# Tuning a nanobody against a Flavobacteriales cyclophilin-like domain

The surface this nanobody covered is a patch of β-strands and neighbouring loops on a cyclophilin-like domain-containing protein from Flavobacteriales, with hydrophobic, polar and charged side chains lying close together. All structures and binding effects here are model predictions, not experimental findings.

Target sequence: MKTTLVLLTTFFSTIIFGQNQSGKIILISSGQLSEYETVTINDINFDLVMNSIHDTIYIQTMEPKFVTKEGYHVGKQFTELPITIQQNLIRYPGWGYFYKLASGWSIAFFEGKTRTDSYPNANSKIKLIFKRK

Starting nanobody: QVQLVESGGGLVQAGGSLRLSCTASGRTSDLYIVAWFRQAPGKERDRVSAILWSGSSTWYHDSVKGRFTISRDNAKNTVYLQMNSLKPEDTAVYYCAANESYLAGREEDIDYWGQGTQVTVSS

Predicted starting complex, target first:
């Protein structure tokens, strides 16, 4: 019943990782370039960004196996979303379009080369699920 | 298509400075992020620094923070790596790398690589 929500909330709050020495970086939803670590939780890969005191400030996954409490997952079709979500995606230029769910997770769409070339359409699918502190 | 050409490498004494340049040509409006990597003899290639093509965000590996500065000259489609207080462990082939806007920063997703420029720091 609450396994996914409670587990990920616990992981988000309690997971502590050492300094990443490889220089792996990603662009996160705030537009920042950040060092990240990939961890596997229940066979699902997540990318985590931590601050200097090891608090997780951003977590994302591109794996379809992760399903939010609301039933959303990477690969879900844009047209399968409620109309209110379809019409109210927030654009962050150069990063993507997203919508924050009641669970606190956000679903994201990337469209074209700039990731925001156009508003998502009938052929679009969720590309990323993320949570930002 | 984008082509990347590095320049500015060479031999320098420890404590010295060098400035590397990476000039992009072709469809440079499609670039999203540019990075410098380095590969020392017998080691894996490591990311050293990165900059968004817009210039709005930069990143530095801990081993070079405070010594290296990445910057961009939009008019010249050129990204610079100013390397100060060089140490022998900075000796490597330095590569310019870039991604188009679709993929941001993950090493396995690099779209374009330059040919590399040798930096040698003598003790």
């Amino acid at each position: 019943m609450k396994t996914t929500l409670v587990l990920l909330t616990t992981f988000f709050s309690t997971i502590i990782f050492g300094q990443n020495q490889s220089g792996k970086i990603i662009l996160i939803s705030s537009g920042q370039l950040s060092e990240y670590e990939t961890v596997t939780i229940n066979d699902i890969n997540f990318d985590l960004v931590m601050n200097s005191i090891h608090d997780t400030i951003y977590i994302q996954t591109m794996e379809p196996k992760f399903v939010t409490k609301e039933g959303y997952h990477v690969g879900k079709q844009f047209t399968e979303l409620p109309i209110t979500i379809q019409q109210n995606l927030i654009r962050y230029p150069g990063w993507g379009y997203f919508y924050k769910l009641a669970s606190g997770w956000s679903i994201a769409f990337f469209e074209g080369k700039t990731r925001t070339d156009s508003y998502p359409n009938a052929n679009s699918k969720i590309k990323l699920i993320f949570k930002r502190k | 298509q984008v082509q990347l050409v590095e320049s500015g490498g060479g031999l320098v004494q420890a404590g010295g400075s060098l400035r590397l340049s990476c000039t992009a040509s072709g469809r440079t409006s499609d670039l999203y992020i540019v990075a410098w990597f380095r590969q020392a003899p017998g080691k894996e290639r490591d990311r050293v620094s990165a900059i968004l093509w817009s210039g709005s965000s930069t990143w530095y590996h801990d081993s070079v923070k405070g010594r290296f500065t990445i910057s961009r000259d939009n008019a010249k489609n050129t990204v610079y790596l100013q390397m100060n207080s060089l140490k022998p462990e900075d000796t490597a082939v330095y590569y310019c790398a870039a991604n188009e806007s679709y993929l941001a920063g993950r090493e396995e997703d690099i779209d374009y690589w330059g040919q590399g420029t040798q930096v040698t720091v003598s003790s």

Numbering is sequential along each chain, rather than by an antibody scheme. Residues belong to the nanobody unless identified as the target's. Each round tested script-chosen changes on the current lead, the best design up to that point.

## Round 1: p.Ala104Met

Ala104, in CDR3, only grazed target Ile26 and Arg115. The predicted outcome of p.Ala104Met was a large loss of binding, and it was dropped. The variant could not be placed reliably on the target, leaving the cause unclear.

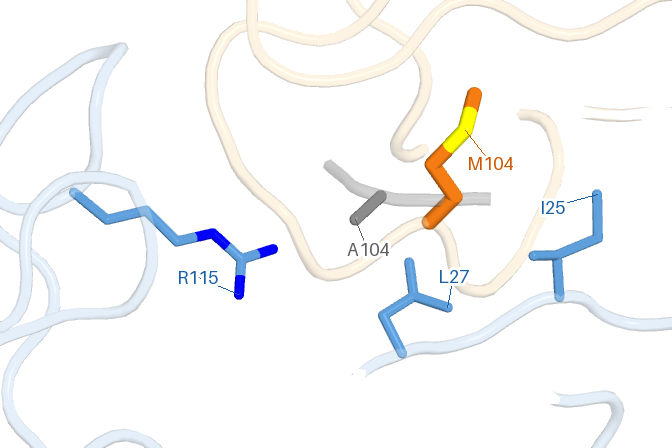
The p.Ala104Met change near target Ile25, Leu27 and Arg115, with the old side chain gray, the new one orange and target residues blue. Here and below, any dashes link polar atoms that lie close in one sampled model; some don't hold up in repeat predictions, and the text doesn't count them.

## Round 2: p.Ser101Val

Ser101, in CDR3, rested against target Lys113. Following p.Ser101Val, the modelled complex showed impaired binding, so serine stayed. Valine hardly reached that lysine, and Tyr32 lost its hydrogen bond to the backbone of target Gly94. A branched, nonpolar side chain may have sat awkwardly beside this charged loop.

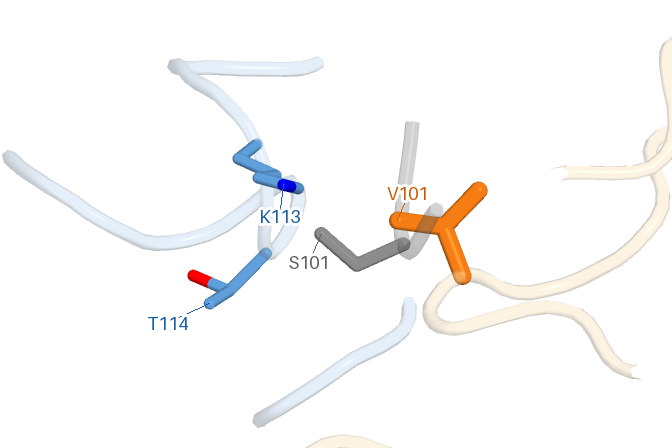
The p.Ser101Val change beside target Lys113 and Thr114.

## Round 3: p.Leu52Gln

Leu52, in CDR2, lay against target Leu27 and Leu33. When p.Leu52Gln was introduced, predicted binding held about steady, and the current lead stayed. Glutamine only brushed those leucines, and Tyr32 no longer leaned on target Gly94. New hydrogen bonds, from Tyr32 to target Arg115 and from Ser57 to the backbone of target Gly31, may have offset the lost packing.

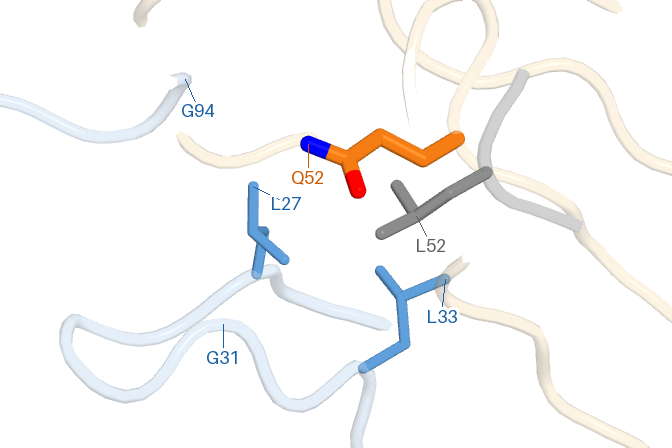
The p.Leu52Gln change among target Leu27, Gly31, Leu33 and Gly94.

## Round 4: p.Ile33Trp and p.Leu52Ile

Ile33, in CDR1, touched target Leu33, while Leu52 touched both target Leu27 and Leu33. Compared with the current lead, the binder carrying p.Ile33Trp and p.Leu52Ile showed a large predicted loss of affinity and was discarded. No dependable binding geometry emerged. Tryptophan could have crowded the hydrophobic patch, but neither change was tested alone.

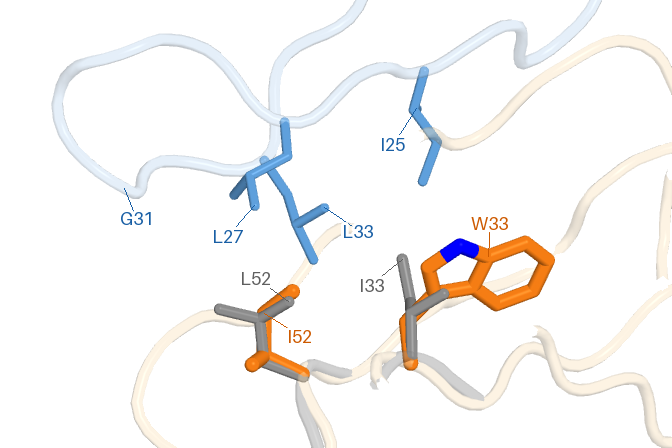
Both p.Ile33Trp and p.Leu52Ile laid onto the earlier design's pose, near target Ile25, Leu27 and Leu33.

## Round 5: p.Tyr32Lys

Tyr32, in CDR1, contacted target Leu27 and Gly94 and hydrogen-bonded to the glycine's backbone. With p.Tyr32Lys, binding rose, per the model, and the variant became the current lead.

Lysine itself only skimmed target Gly94, but the nanobody repositioned. Framework Arg47 gained a salt bridge to target Glu35 and contact with target Gly23, which Trp59 left. Asp30 traded its salt bridge to target Lys113 for contact with target Thr114. The benefit probably came from this reseating.

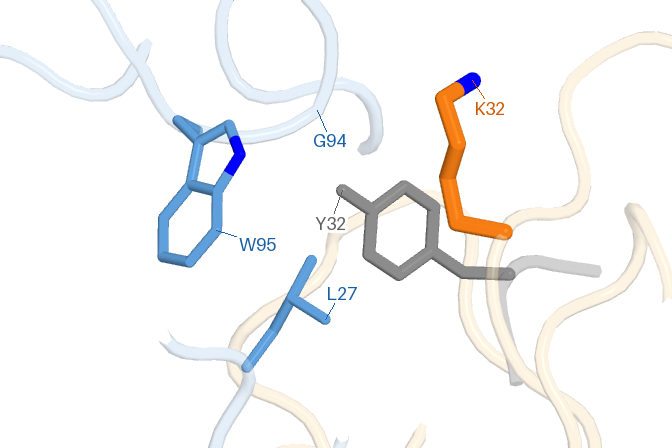
The p.Tyr32Lys change near target Leu27, Gly94 and Trp95.

## Round 6: p.Lys32Gln and p.Leu103Ile

Lys32 lightly touched target Gly94, and Leu103, in CDR3, nestled against target Trp95, Phe110 and Arg115. The computed outcome of p.Lys32Gln with p.Leu103Ile was a severe loss of binding, so neither was kept. The model found no convincing complex. Isoleucine's branching next to the backbone might have strained CDR3, though either change could have been responsible.

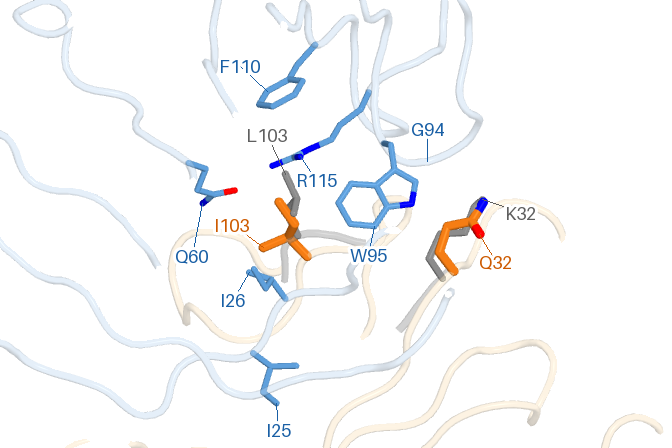
The p.Lys32Gln and p.Leu103Ile changes with target Gly94, Trp95, Phe110 and Arg115.

## Round 7: p.Tyr102Lys

Tyr102, in CDR3, lay against target Gly94 and Trp95, with a backbone-to-backbone hydrogen bond to the glycine. Following p.Tyr102Lys, the complex showed badly impaired predicted binding, and tyrosine stayed. The variant's placement was uncertain. A flexible, charged lysine was probably a poor substitute for a flat ring against the target's tryptophan.

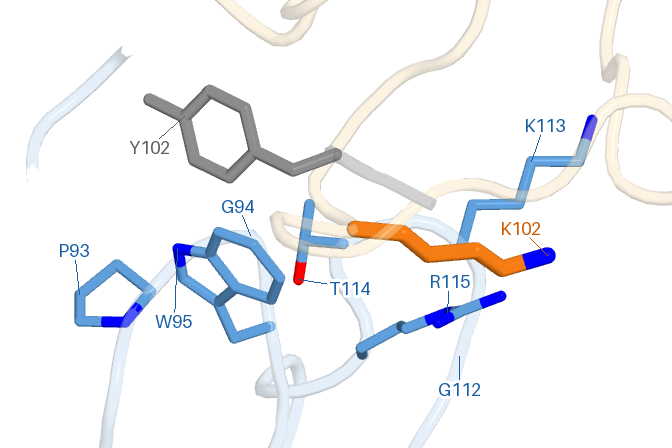
The p.Tyr102Lys variant laid onto the earlier design's pose, near target Pro93, Gly94, Trp95 and Arg115.

## Round 8: p.Ser57Ile and p.Ser101Ala

Ser57, in CDR2, touched target Leu33 and hydrogen-bonded to its backbone, while Ser101 now touched and hydrogen-bonded to target Arg115. When p.Ser57Ile and p.Ser101Ala were introduced, predicted binding declined sharply, and both were rejected. No trustworthy arrangement was found. Each change removed a hydroxyl that could serve a polar partner, but their effects could not be separated.

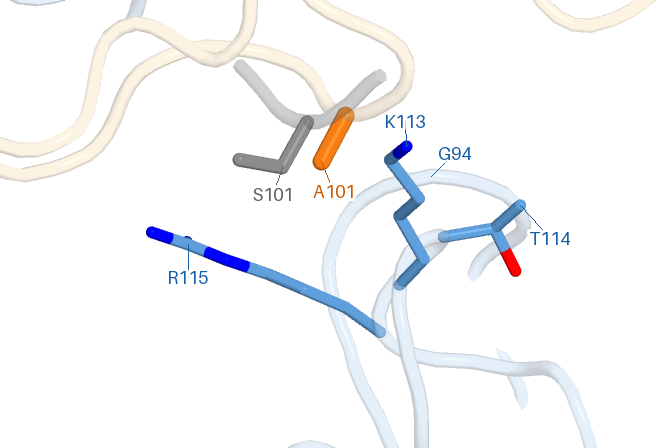
The p.Ser101Ala change near target Lys113, Thr114 and Arg115.

## Round 9: p.Ala104Leu

Ala104 now sat at the edge of target Ile25 and Ile26. Compared with the current lead, the binder carrying p.Ala104Leu showed essentially no change in predicted affinity and was not adopted. Leucine only grazed target Ile25, and Arg106 lost its salt bridge to target Asp47. The extra bulk was tolerated but apparently found no pocket to fill.

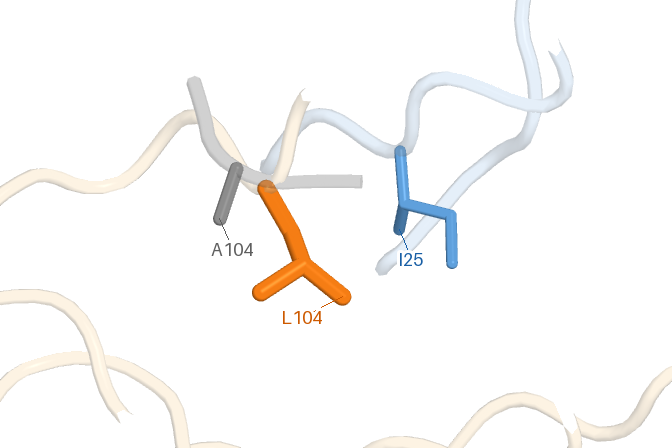
The p.Ala104Leu change beside target Ile25.

## Round 10: p.Arg106Gln and p.Tyr112Trp

In CDR3, Arg106 hydrogen-bonded to target Tyr36 and formed a salt bridge with target Asp47, while Tyr112 hydrogen-bonded to target Lys113. With p.Arg106Gln and p.Tyr112Trp together, modelled binding rose, giving a new lead.

Gln106 only brushed target Lys24 and Tyr36, while Trp112 lay against target Lys113. The nanobody moved again: framework His61 and Asp62 reached target Gln21, and Trp59 regained target Gly23. Arg47's salt bridge and Ser101's hydrogen bond were lost. Tryptophan's broad ring may suit a lysine, or releasing the arginine may have allowed a better fit, but neither change can be credited alone.

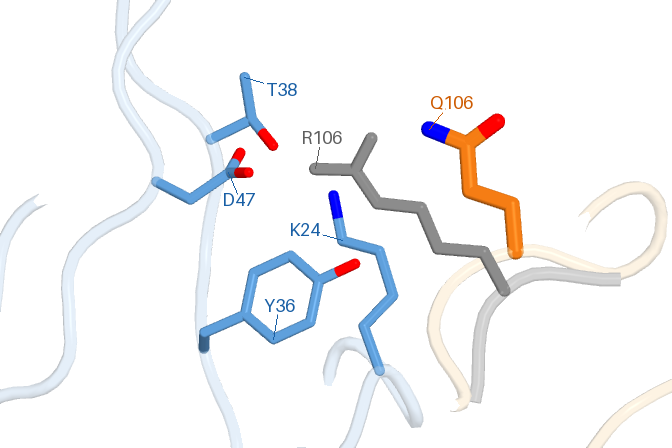
The p.Arg106Gln change near target Lys24, Tyr36 and Asp47.

## Round 11: p.Ala104Met

In the current lead, Ala104 rested on target Ile25, and their backbones were hydrogen-bonded. The predicted outcome of p.Ala104Met here was again a large loss of binding, so alanine stayed.

Methionine kept the backbone bond but lost the packing. Arg47 regained its salt bridge, while Trp59 left target Gly23 and His61 and Asp62 left target Gln21. Since leucine had been tolerated earlier, methionine's longer reach, rather than bulk alone, may have disturbed the fit.

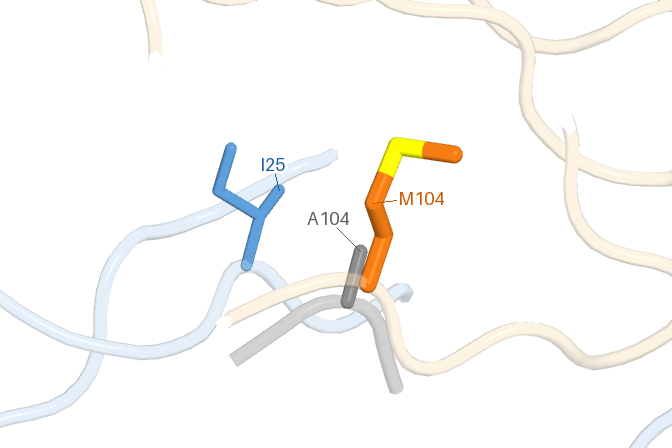
The p.Ala104Met change beside target Ile25.

## Round 12: p.Asp30Ser and p.Tyr102Phe

Asp30, in CDR1, touched target Thr114. Tyr102 lay against target Leu27, Gly94 and Trp95, pairing backbones with the leucine and glycine. Following p.Asp30Ser and p.Tyr102Phe, the modelled complex showed impaired binding, and the pair was dropped.

Phenylalanine preserved tyrosine's contacts, but Ser30 made no lasting contact. Leu103 moved from target Tyr36 toward target Trp95 and Phe110, and Ala104 lost its backbone bond to target Ile25. That rearrangement may explain the loss, though either change could have triggered it.

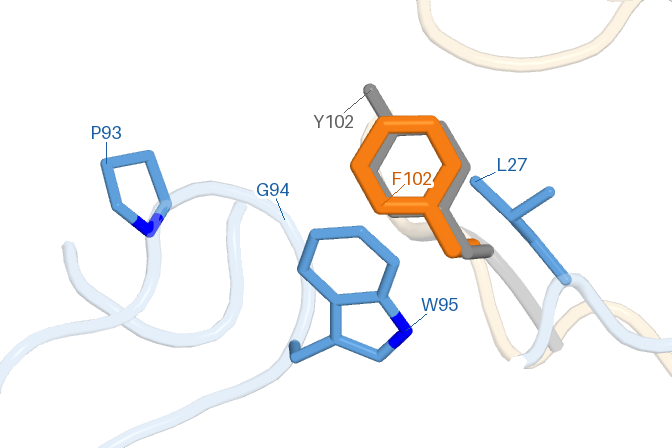
The p.Tyr102Phe change among target Leu27, Pro93, Gly94 and Trp95.

## Round 13: p.Leu103Gln

Leu103 sat against target Ile26, Tyr36 and Arg115. When p.Leu103Gln was introduced, predicted binding improved, and this became the current lead.

Glutamine stayed against target Ile26 and Tyr36 and added hydrogen bonds to target Tyr36, Gln60 and Arg115. Asp111 also gained a salt bridge to target Lys113. The amide, which both donates and accepts hydrogen bonds, probably satisfied polar groups that leucine could only cover.

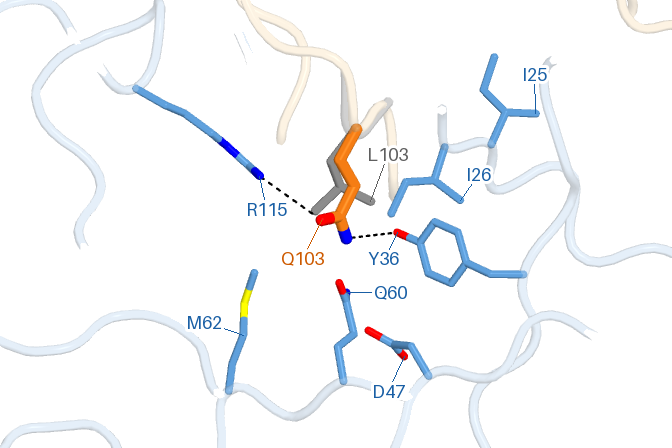
The p.Leu103Gln change among target Ile26, Tyr36, Gln60 and Arg115.

## Round 14: p.Asp111Ile

Asp111, in CDR3, lay against target Lys113 and formed a salt bridge with it. Compared with the current lead, the binder carrying p.Asp111Ile showed a large loss of computed affinity and was rejected.

Isoleucine still touched the lysine but could not pair with its charge, a likely reason for the drop. Ser57 also left target Gln32, and His61 and Asp62 left target Gln21. A new salt bridge from Asp109 to target Arg115 did not compensate.

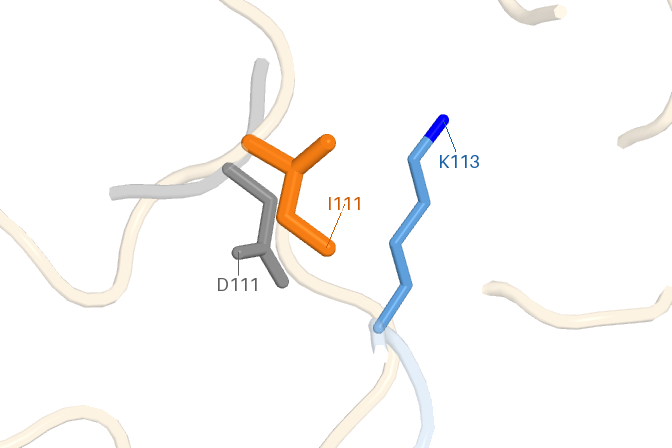
The p.Asp111Ile change beside target Lys113.

## Round 15: p.Asp111Ser

This change replaced the same aspartate, still paired with target Lys113. With p.Asp111Ser, binding dropped steeply, per the model, and aspartate stayed. Serine scarcely reached the lysine. With both a polar and a hydrophobic replacement faring badly, the negative charge was probably what mattered.

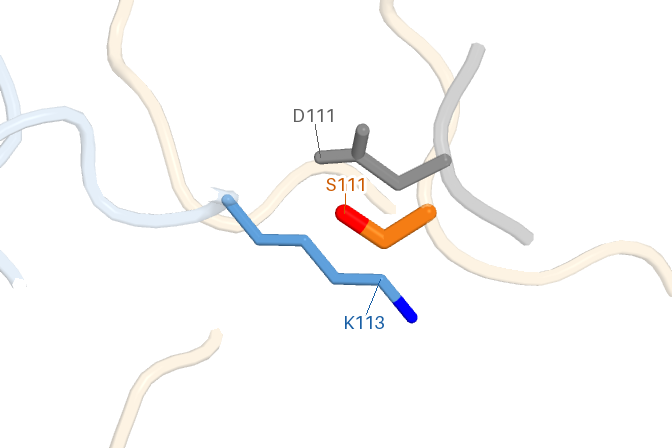
The p.Asp111Ser change beside target Lys113.

## The best design and what this target wants

The best design came from round 13 and carried p.Tyr32Lys, p.Leu103Gln, p.Arg106Gln and p.Tyr112Trp. It was predicted to bind far better than the starting nanobody, with a confidently modelled interface.

Final nanobody: QVQLVESGGGLVQAGGSLRLSCTASGRTSDLKIVAWFRQAPGKERDRVSAILWSGSSTWYHDSVKGRFTISRDNAKNTVYLQMNSLKPEDTAVYYCAANESYQAGQEEDIDWWGQGTQVTVSS

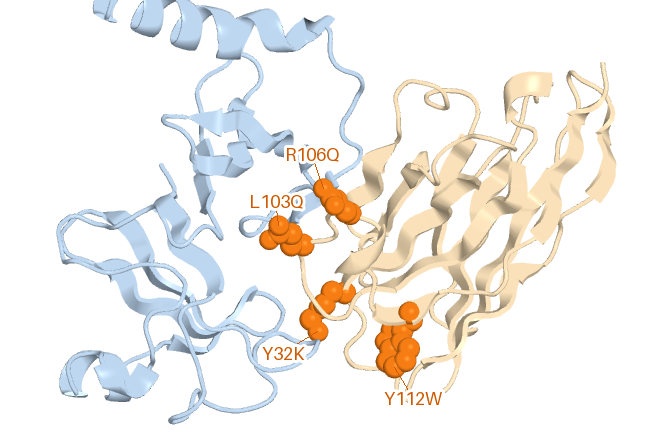
The whole final complex, with the target pale blue, the nanobody pale orange and side chains that differ from the start as orange spheres.

The predictions favored an interface centred on CDR3, with the backbone at 102 and 104 bonded to the target's Ile25–Leu27 strand. They preferred tyrosine at 102 against target Trp95, glutamine at 103 among target Tyr36, Gln60 and Arg115, and aspartate at 111 facing target Lys113. Serine suited 101, and alanine sufficed at 104. Lysine at 32 was favored despite little direct contact, and Gln106 and Trp112 were supported only as a pair.

Around that centre, Ile33, Leu52 and Trp59 covered hydrophobic target residues Ile25, Leu27 and Leu33, although position 52 tolerated glutamine. Arg47 and Ser57 bonded to the target's backbone, and His61 and Asp62 reached target Gln21.

The predictions argued against valine at 101, lysine at 102, methionine at 104 and removing the charge at 111. Added hydrophobic bulk was no general remedy here: they favored side chains matched to the target's polar groups and a fit that preserved the backbone pairing.